# Designing an Antibody Fv against a Bacterial Carrier Domain

The target is a carrier domain-containing protein from the Terrabacteria group. The binder is an antibody Fv, with VH and VL each numbered sequentially from its own first residue.

Target sequence: MTTINEDVFKIVAQVAKKKSEDLNLETRLAEDLMLKSMSKIELAALLENKFNITISNFEIRLPKNIKEIIELVQSKIK

Starting VH and VL: VH: EVQLQQSGAELVRPGALVKLSCKASGFSITDRVMHWVKQRPEQGLEWIGWIYLPMDATIYDPRFRGKASITADTSSNTAYLQLSSLTSEDAAVYYCATTDTQTGSGIDYWGQGTTLTVSA VL: DIQMTQSPSSLFASLGGKVTITCKASQDIENELAWFQHKPGKGPRLLIHYASTLQPGIPSRFSGSGSGRDYSFSISNLEPEDIATYYCLQYEDGYTFGGGTKLEIK

The two are predicted to dock like this:
Amino acid sequence: MTTINEDVFKIVAQVAKKKSEDLNLETRLAEDLMLKSMSKIELAALLENKFNITISNFEIRLPKNIKEIIELVQSKIK
Amino acid sequence: EVQLQQSGAELVRPGALVKLSCKASGFSITDRVMHWVKQRPEQGLEWIGWIYLPMDATIYDPRFRGKASITADTSSNTAYLQLSSLTSEDAAVYYCATTDTQTGSGIDYWGQGTTLTVSA
Amino acid sequence: DIQMTQSPSSLFASLGGKVTITCKASQDIENELAWFQHKPGKGPRLLIHYASTLQPGIPSRFSGSGSGRDYSFSISNLEPEDIATYYCLQYEDGYTFGGGTKLEIK
């Protein structure tokens, strides 16, 4: 069983077309990974499917780095 | 039906503090983003900030930090805008508005506005 | 901070005619742009979101288009009730209104 952090890193890496080992908690979605709105919609869909949660179009835009994505996911699982 | 009912017009003195209210009906303020917007006739619409209760988040445009404070009371389904240290530049119509988080469609429903007048 | 430049600031047009208003963003906003109608004494009315999607109940004579940084809004078959000020809003990062366009009909 993988951790929430490990799963989020893999999903972000997949969307950003990067290796998960090249990412860290401070990696910024816009400035470092250049993720656009359509990529964030894809990110939300992958996270929803992985964790069986619901992330709105508004909510996926709030996190600025990977740590904040993890916090969003954790807030939805509880 | 989604409705936002704002408090009545205010006449206040310079340096004072005012708290404007926005009562929502037809939805819970825990289900939508609540915005505040300032409108001066010559200067158009200015976004002040929003509150989003599910994530306990409040965000302000930098021009309104230290001026505006946005809060909400879930028991009365009401959002509030507090403005401090009032000057003539704060005289405006203030709108509350909402965004449906499922559609993410900008700002879809608006209150009727509250006129704030700052007397000399 | 995303800046929005709306043009023109005012328009005069004839009933039954067509007008076009533009908004230019300081960076790519990926169609996260809305258009509003604002009449005195009332709250603004959302007409279009995501650059081109009409809100339910909005007549099809209102339209929007554009992408990237450049967006347009048009009203065809102008009616007297269209006298208003129109605003764009970007919501890709934060919220920024254009300066507005006051439409008057002769």

Every structure and outcome below is a computed prediction; none has been tested in the laboratory.

## VH V33I with VH T101V

The first design changes two VH residues of the starting Fv, the first parent: V33I in CDR-H1 and T101V in CDR-H3. For the binder carrying both, association with the target is predicted to be disfavored relative to the parent, which is retained. In the parent, V33 and T101 both lie against F58 of the target. The variant's interface is not modelled confidently, so its new contacts cannot be read. Both replacements are still nonpolar enough to face an aromatic ring, so a less exact fit is a possible cause, though an unproven one.

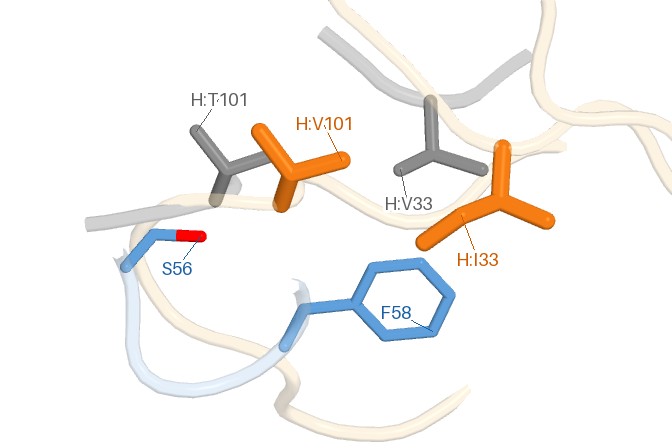
Close-up of VH V33I and T101V near target S56 and F58, with the old side chains gray, the new ones orange and the target's residues blue. Here and below, any dashes link polar atoms that lie close in one sampled model; the text follows the consensus of the predictions, so the two can differ.

## VL E32M with VL Y95F

This design alters VL alone, with E32M in CDR-L1 and Y95F in CDR-L3. The predicted effect on binding, judged against the parent, is a reduction, and the parent stands. E32 hydrogen-bonds to target S37 and forms a salt bridge with target R61, while Y95 only grazes F58. Methionine has no charge to offer R61, which probably contributes to the loss. The variant's own interface is too uncertain to show what replaces these contacts.

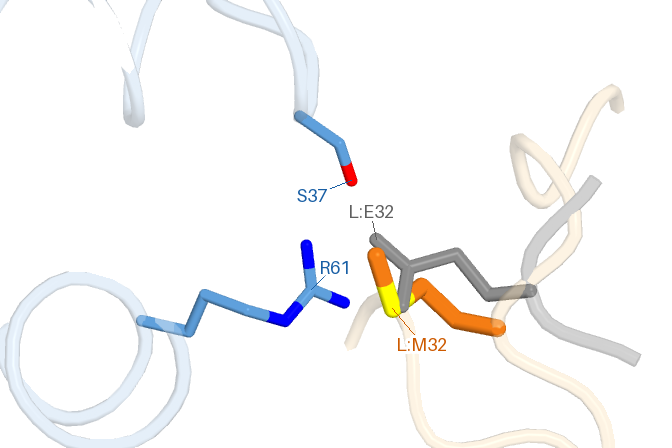
Close-up of VL E32M near target S37 and R61.

## VH S28T with VH I107M

Here S28T in CDR-H1 is paired with I107M in CDR-H3. In simulations of the complex, this variant is predicted to bind about as favorably as the parent, which is kept. Neither position holds a steady contact with the target before or after substitution, which fits the neutral result. The backbone of VL Y91 gains a hydrogen bond to target R61, but with no predicted benefit overall.

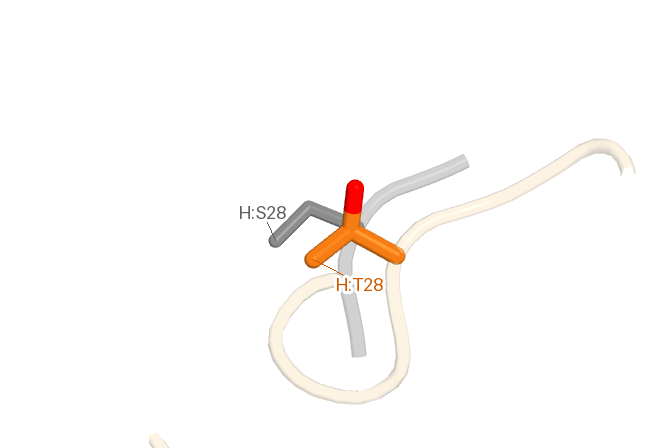
Close-up of VH S28T, where no target residue is close enough to be drawn.

## VH V33A with VH Y52T

This design combines V33A in CDR-H1 with Y52T in CDR-H2. The double mutant should, by prediction, bind the target less avidly than the parent, which remains in place. In the parent, V33 touches F58, and Y52 covers F58 and E59 while hydrogen-bonding to E59. Both new side chains are smaller, so lost contact surface is a reasonable inference. No confident interface is available to confirm it, or to divide the loss between the two.

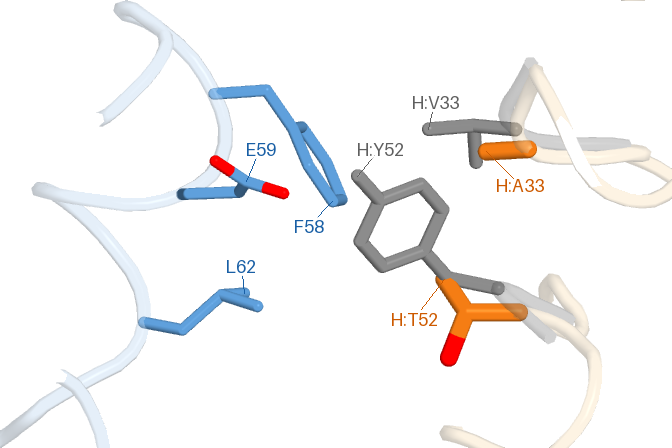
Close-up of VH V33A and Y52T, laid onto the parent's pose, near target F58, E59 and L62.

## VH V33H with VL E30A

One substitution falls in each chain: V33H in CDR-H1 and E30A in CDR-L1. In this variant, recognition of the target is predicted to be far poorer than in the parent, which is retained. V33 contacts F58. E30 lies against K36 and S37 of the target, and its side chain hydrogen-bonds to both the backbone and the side chain of S37. Alanine cannot make those side-chain hydrogen bonds, a likely part of the large loss, although V33H may share the blame. The variant's interface is not confidently resolved.

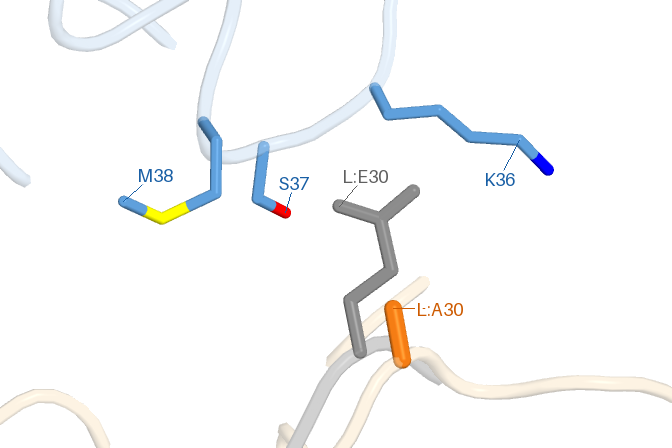
Close-up of VL E30A, laid onto the parent's pose, near target K36, S37 and M38.

## VH T101K with VL Y95R

Both substitutions are in third CDR loops: T101K in VH and Y95R in VL. Predicted binding to the target moves downward, and the parent is unchanged. T101 rests on F58, which Y95 meets only lightly. Each replacement brings a long, positively charged side chain toward an aromatic residue, and the cost of burying charge there may explain the result. The new contacts themselves cannot be modelled with confidence.

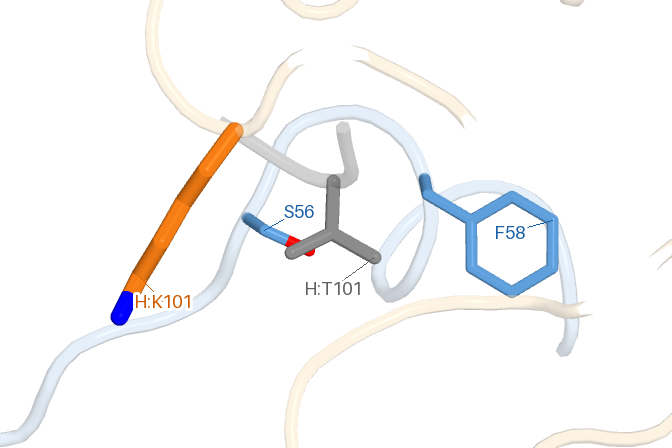
Close-up of VH T101K, laid onto the parent's pose, near target S56 and F58.

## VL E32W with VL Y95K

This VL pair joins E32W in CDR-L1 to Y95K in CDR-L3. For the binder carrying it, association with the target is predicted to be strongly disfavored relative to the parent, which stays. E32 supplies the hydrogen bond to S37 and the salt bridge to R61. Tryptophan is bulky and uncharged, so it cannot preserve that ionic pairing, a probable contributor. Y95K changes a much lighter contact with F58, but its share is not isolated, and the variant's interface remains uncertain.

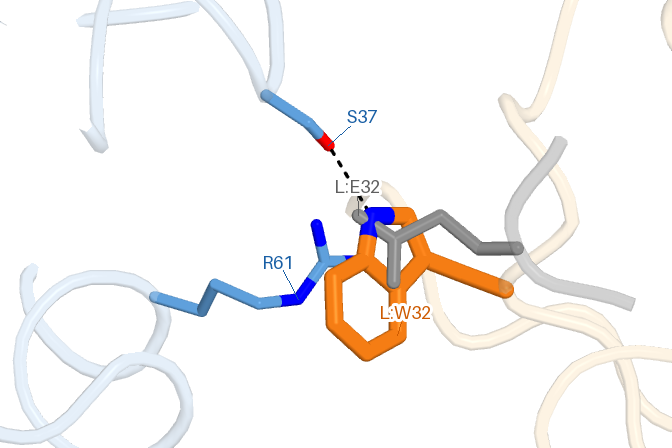
Close-up of VL E32W near target S37 and R61.

## VH Y52K with VL Y95S

Two tyrosines are replaced: Y52K in CDR-H2 and Y95S in CDR-L3. The predicted effect on binding is a large reduction from the parent, which is kept. Y52 covers F58 and E59 and hydrogen-bonds to E59. Lysine could in principle attract the acidic E59, but it lacks tyrosine's aromatic ring, and that loss may matter more. Without a confident interface, this remains an inference, and Y95S may also contribute.

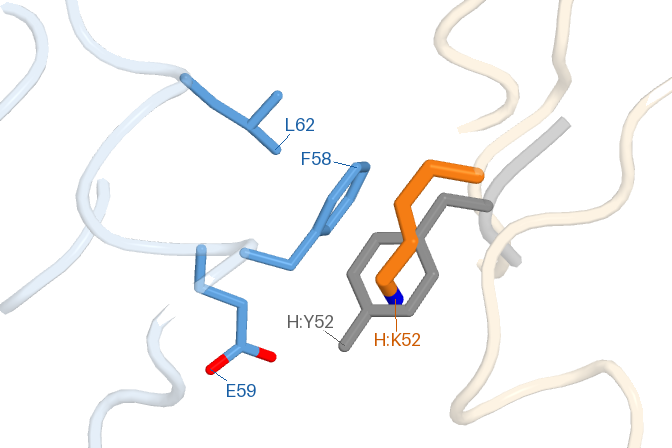
Close-up of VH Y52K, laid onto the parent's pose, near target F58, E59 and L62.

## VH S105L with VH G106T

This design changes neighboring CDR-H3 residues, S105L and G106T. In simulations, the variant is predicted to bind more favorably than the parent, so both substitutions are carried forward. S105 makes no steady contact with the target, whereas L105 reaches N57, F58 and R61. T106, like G106 before it, stays clear of the target. The added nonpolar surface of leucine is the likeliest source of the gain, though the two changes are not tested separately.

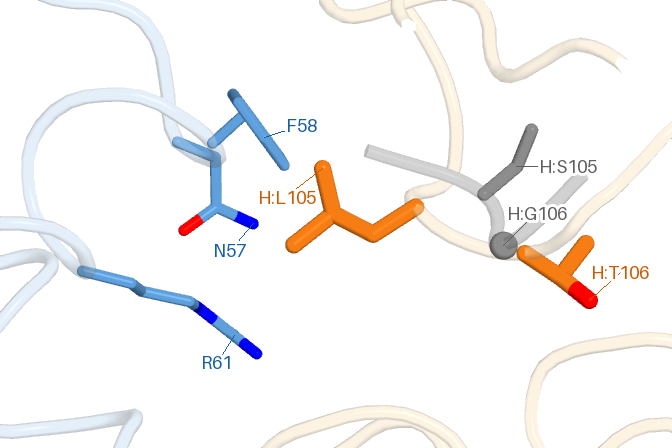
Close-up of VH S105L and G106T near target N57, F58 and R61.

## VH T101P with VL E30I

With L105 and T106 now in the parent, this design adds T101P in CDR-H3 and E30I in CDR-L1. The double mutant should, by prediction, bind the target far less avidly than the parent, which remains. P101 still contacts F58, and its backbone gains a hydrogen bond to S56. I30, however, only brushes S37, and the contact with K36 and both hydrogen bonds to S37 disappear. Isoleucine's inability to replace those polar interactions plausibly outweighs the gain at P101.

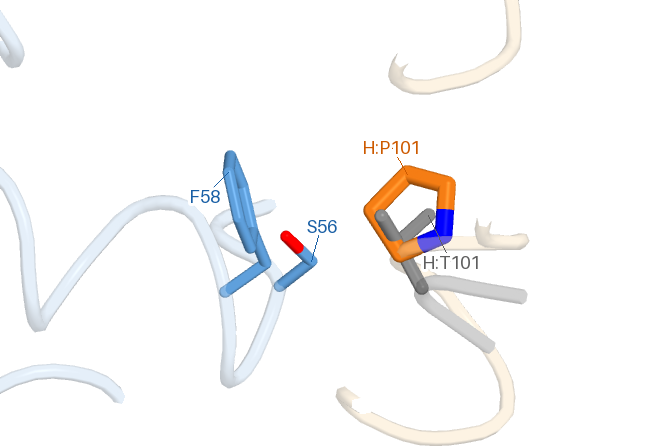
Close-up of VH T101P near target S56 and F58.

## VH T101V with VH L105D

Both substitutions are in CDR-H3: T101V and L105D. In this variant, recognition of the target is predicted to be poorer than in the parent, which is retained. V101 keeps F58 and adds S56. D105 gives up leucine's contacts with N57, F58 and R61 for a salt bridge with R61, and the backbone of VL E92 gains a hydrogen bond to R61. The new charge pairing apparently does not repay the lost nonpolar contact.

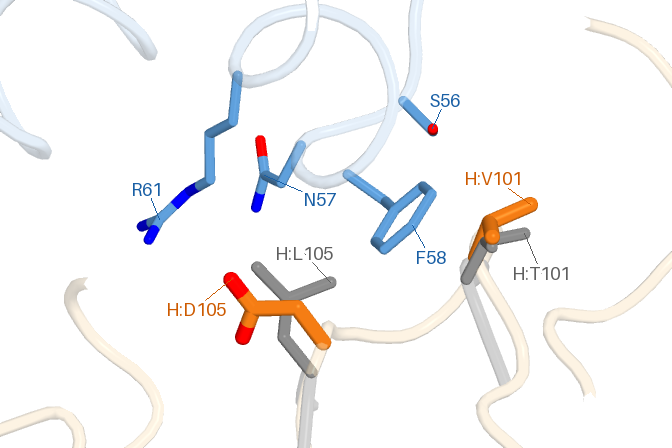
Close-up of VH T101V and L105D near target S56, N57, F58 and R61.

## VH L105V with VL Y95F

This design pairs L105V in CDR-H3 with Y95F in CDR-L3. Predicted binding again moves downward, and the parent stands. V105 touches the same three residues as L105: N57, F58 and R61. F95 loses the slight contact Y95 had with F58, while the side chain of VL E92 gains a hydrogen bond to the backbone of S37. Valine's smaller size may weaken the packing, but the listed contacts do not settle the cause.

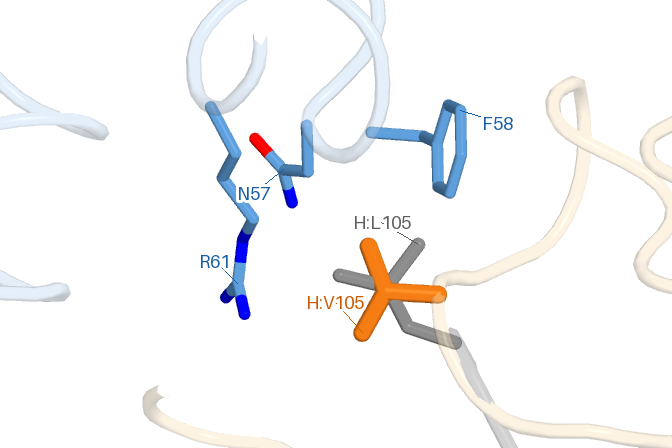
Close-up of VH L105V near target N57, F58 and R61.

## VH Y52S with VL E32M

Y52S in CDR-H2 is combined with E32M in CDR-L1. For the binder carrying both, association with the target is predicted to be disfavored relative to the parent, which is kept. S52 has no steady contact, so those with F58 and E59 vanish. M32 lies against S37 and M38 but loses the salt bridge with R61. Nearby, VH M55 trades L72 for F58, and VL E92 gains contacts with S37 as VL E30 loses its hydrogen bonds there. The small serine and uncharged methionine both plausibly contribute.

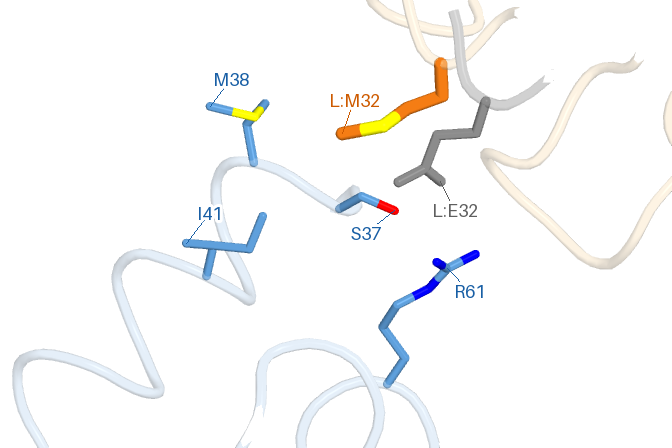
Close-up of VL E32M near target S37, M38, I41 and R61.

## VL D28E with VL Y91H

This design changes D28E in CDR-L1 and Y91H in CDR-L3. The predicted effect on binding is a reduction, and the parent is unchanged. The backbone of D28 hydrogen-bonds to K36; E28 merely grazes that residue. H91 touches R61 as lightly as Y91 did. VL E92 gains a salt bridge with R61, but VL E30 loses its hydrogen bond to the S37 side chain. These mixed changes do not identify a single cause.

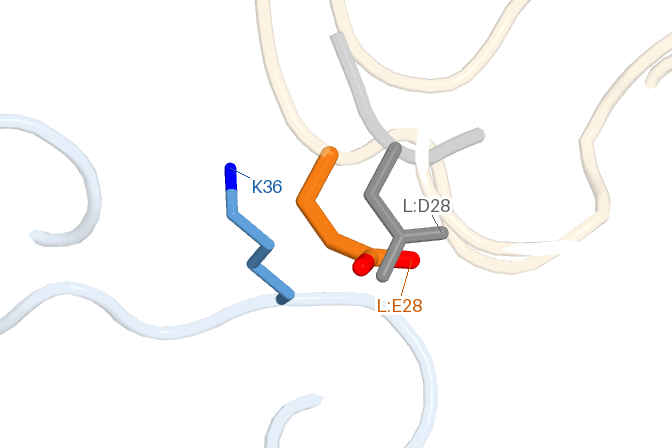
Close-up of VL D28E near target K36.

## VH Y52L with VL Y91S

Y52L in CDR-H2 is joined by Y91S in CDR-L3. In simulations, the variant is predicted to bind less favorably than the parent, which stays. L52 still covers F58 and E59 but, being nonpolar, cannot hydrogen-bond to E59 through its side chain, a likely disadvantage. S91 makes only light contact with S37 and R61. Elsewhere, VH M55 loses L72, VH L105 loses N57, and VL E30 loses its hydrogen bond to the S37 backbone.

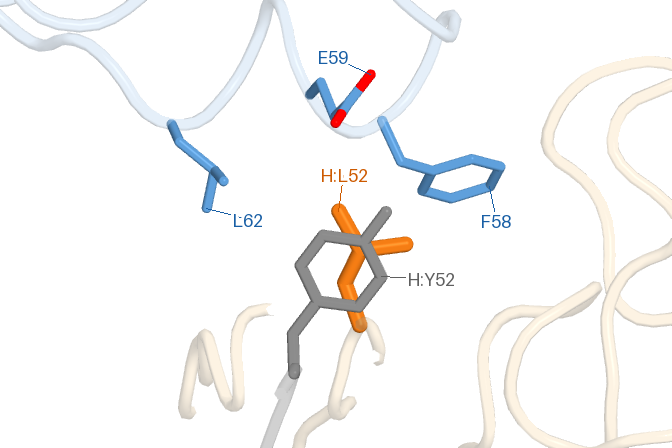
Close-up of VH Y52L near target F58, E59 and L62.

## VH A57K with VL E92Q

This design combines A57K in CDR-H2 with E92Q in CDR-L3. The double mutant should, by prediction, bind the target more avidly than the parent, and both substitutions are carried forward. A57 has no steady contact, and K57 only grazes L62. Q92 exchanges the hydrogen bond E92 makes to S37 for light contact with S37 and R61. These modest contacts do not explain the improvement, nor show which substitution matters more.

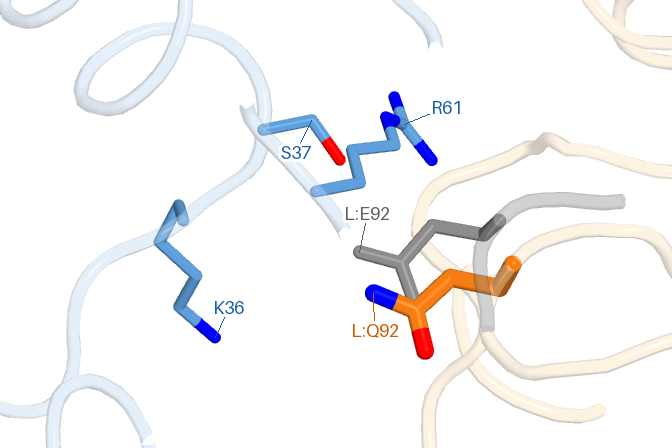
Close-up of VL E92Q near target K36, S37 and R61.

## VL I29V with VL Q92E

With K57 and Q92 in the parent, this design introduces I29V in CDR-L1 and Q92E in CDR-L3. In this variant, recognition of the target is predicted to be poorer than in the parent, which is retained. Position 29 has no steady contact in either form. E92 gains a salt bridge with K36, a hydrogen bond to S37 and a backbone hydrogen bond to R61. The contacts look richer, so they do not explain the decline.

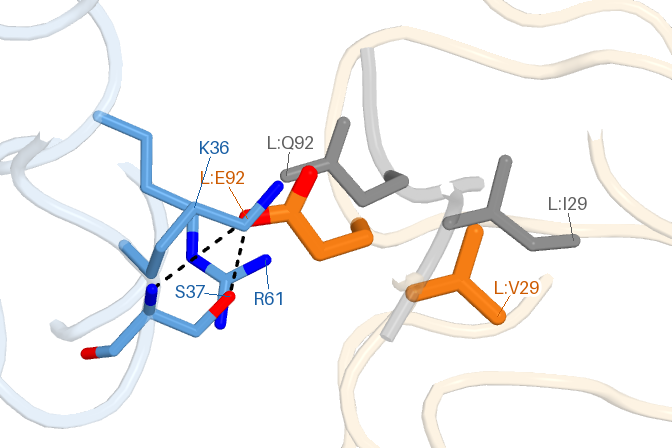
Close-up of VL I29V and Q92E near target K36, S37 and R61.

## VH G104R with VL E32D

G104R in CDR-H3 is paired with E32D in CDR-L1. Predicted binding to the target moves upward, and both substitutions are carried forward. Neither G104 nor R104 holds a steady contact. D32 keeps the salt bridge with R61 but drops the hydrogen bond to S37, while the backbone of VL Y91 gains one to R61. Retaining a negative charge opposite R61 fits the result, although the contribution of G104R is unresolved.

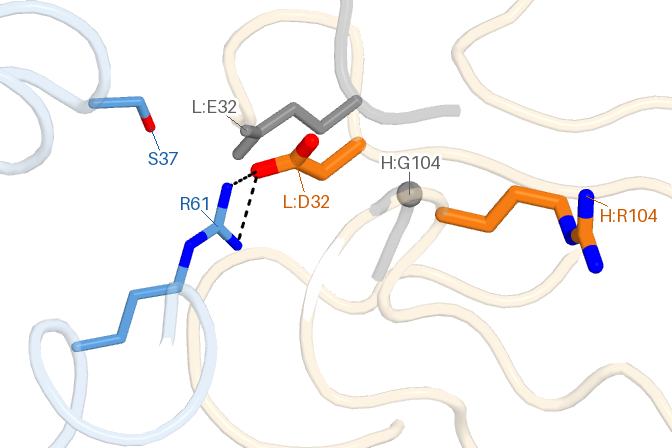
Close-up of VH G104R and VL E32D near target S37 and R61.

## The final design

The last design is the best overall, and its binding is predicted to be far better than that of the starting Fv. It carries A57K, G104R, S105L and G106T in VH, and E32D and E92Q in VL.

Final VH and VL: VH: EVQLQQSGAELVRPGALVKLSCKASGFSITDRVMHWVKQRPEQGLEWIGWIYLPMDKTIYDPRFRGKASITADTSSNTAYLQLSSLTSEDAAVYYCATTDTQTRLTIDYWGQGTTLTVSA VL: DIQMTQSPSSLFASLGGKVTITCKASQDIENDLAWFQHKPGKGPRLLIHYASTLQPGIPSRFSGSGSGRDYSFSISNLEPEDIATYYCLQYQDGYTFGGGTKLEIK

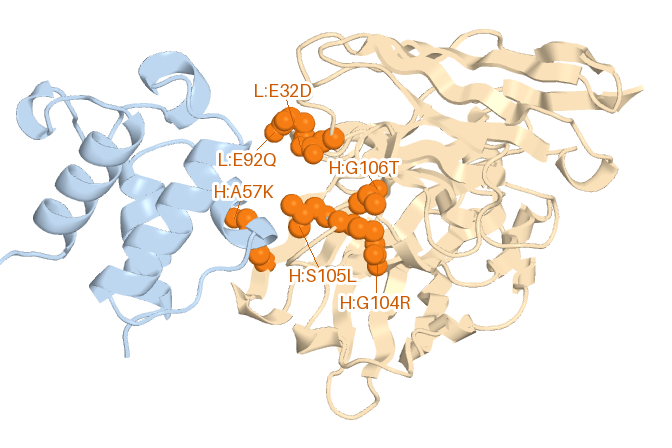
The whole final complex, with the target pale blue, the binder pale orange and the side chains that differ from the start shown as orange spheres.

## What this target wants from a binder

The predictions favor a VH surface that surrounds target F58 with nonpolar and aromatic side chains. V33, W50, Y52, T101 and L105 all touch it in the final model. Y52 appears to need both its ring and its hydrogen bond to E59: threonine, lysine, serine and leucine all accompany losses. At 105, leucine is favored over serine, valine and aspartate. V33 and T101 are best left alone, since every replacement tried belongs to a weaker design. W50 and M55, which also reach L62, are untested.

On the VL side, the predictions favor acidic residues facing the target's polar and basic patch. E30 engages K36 and S37, and both designs that replace it with a nonpolar residue fall far behind. Position 32 should keep a negative charge for R61: aspartate appears in an improved design, methionine and tryptophan only in weaker ones. More acid is not always better, however, because glutamine is favored over glutamate at 92 in both directions of exchange.

What to avoid is uncharged residues at VL 30 and 32, small or charged replacements for Y52, and lysine at VH 101. Because substitutions were made in pairs, each lesson about a single position remains provisional.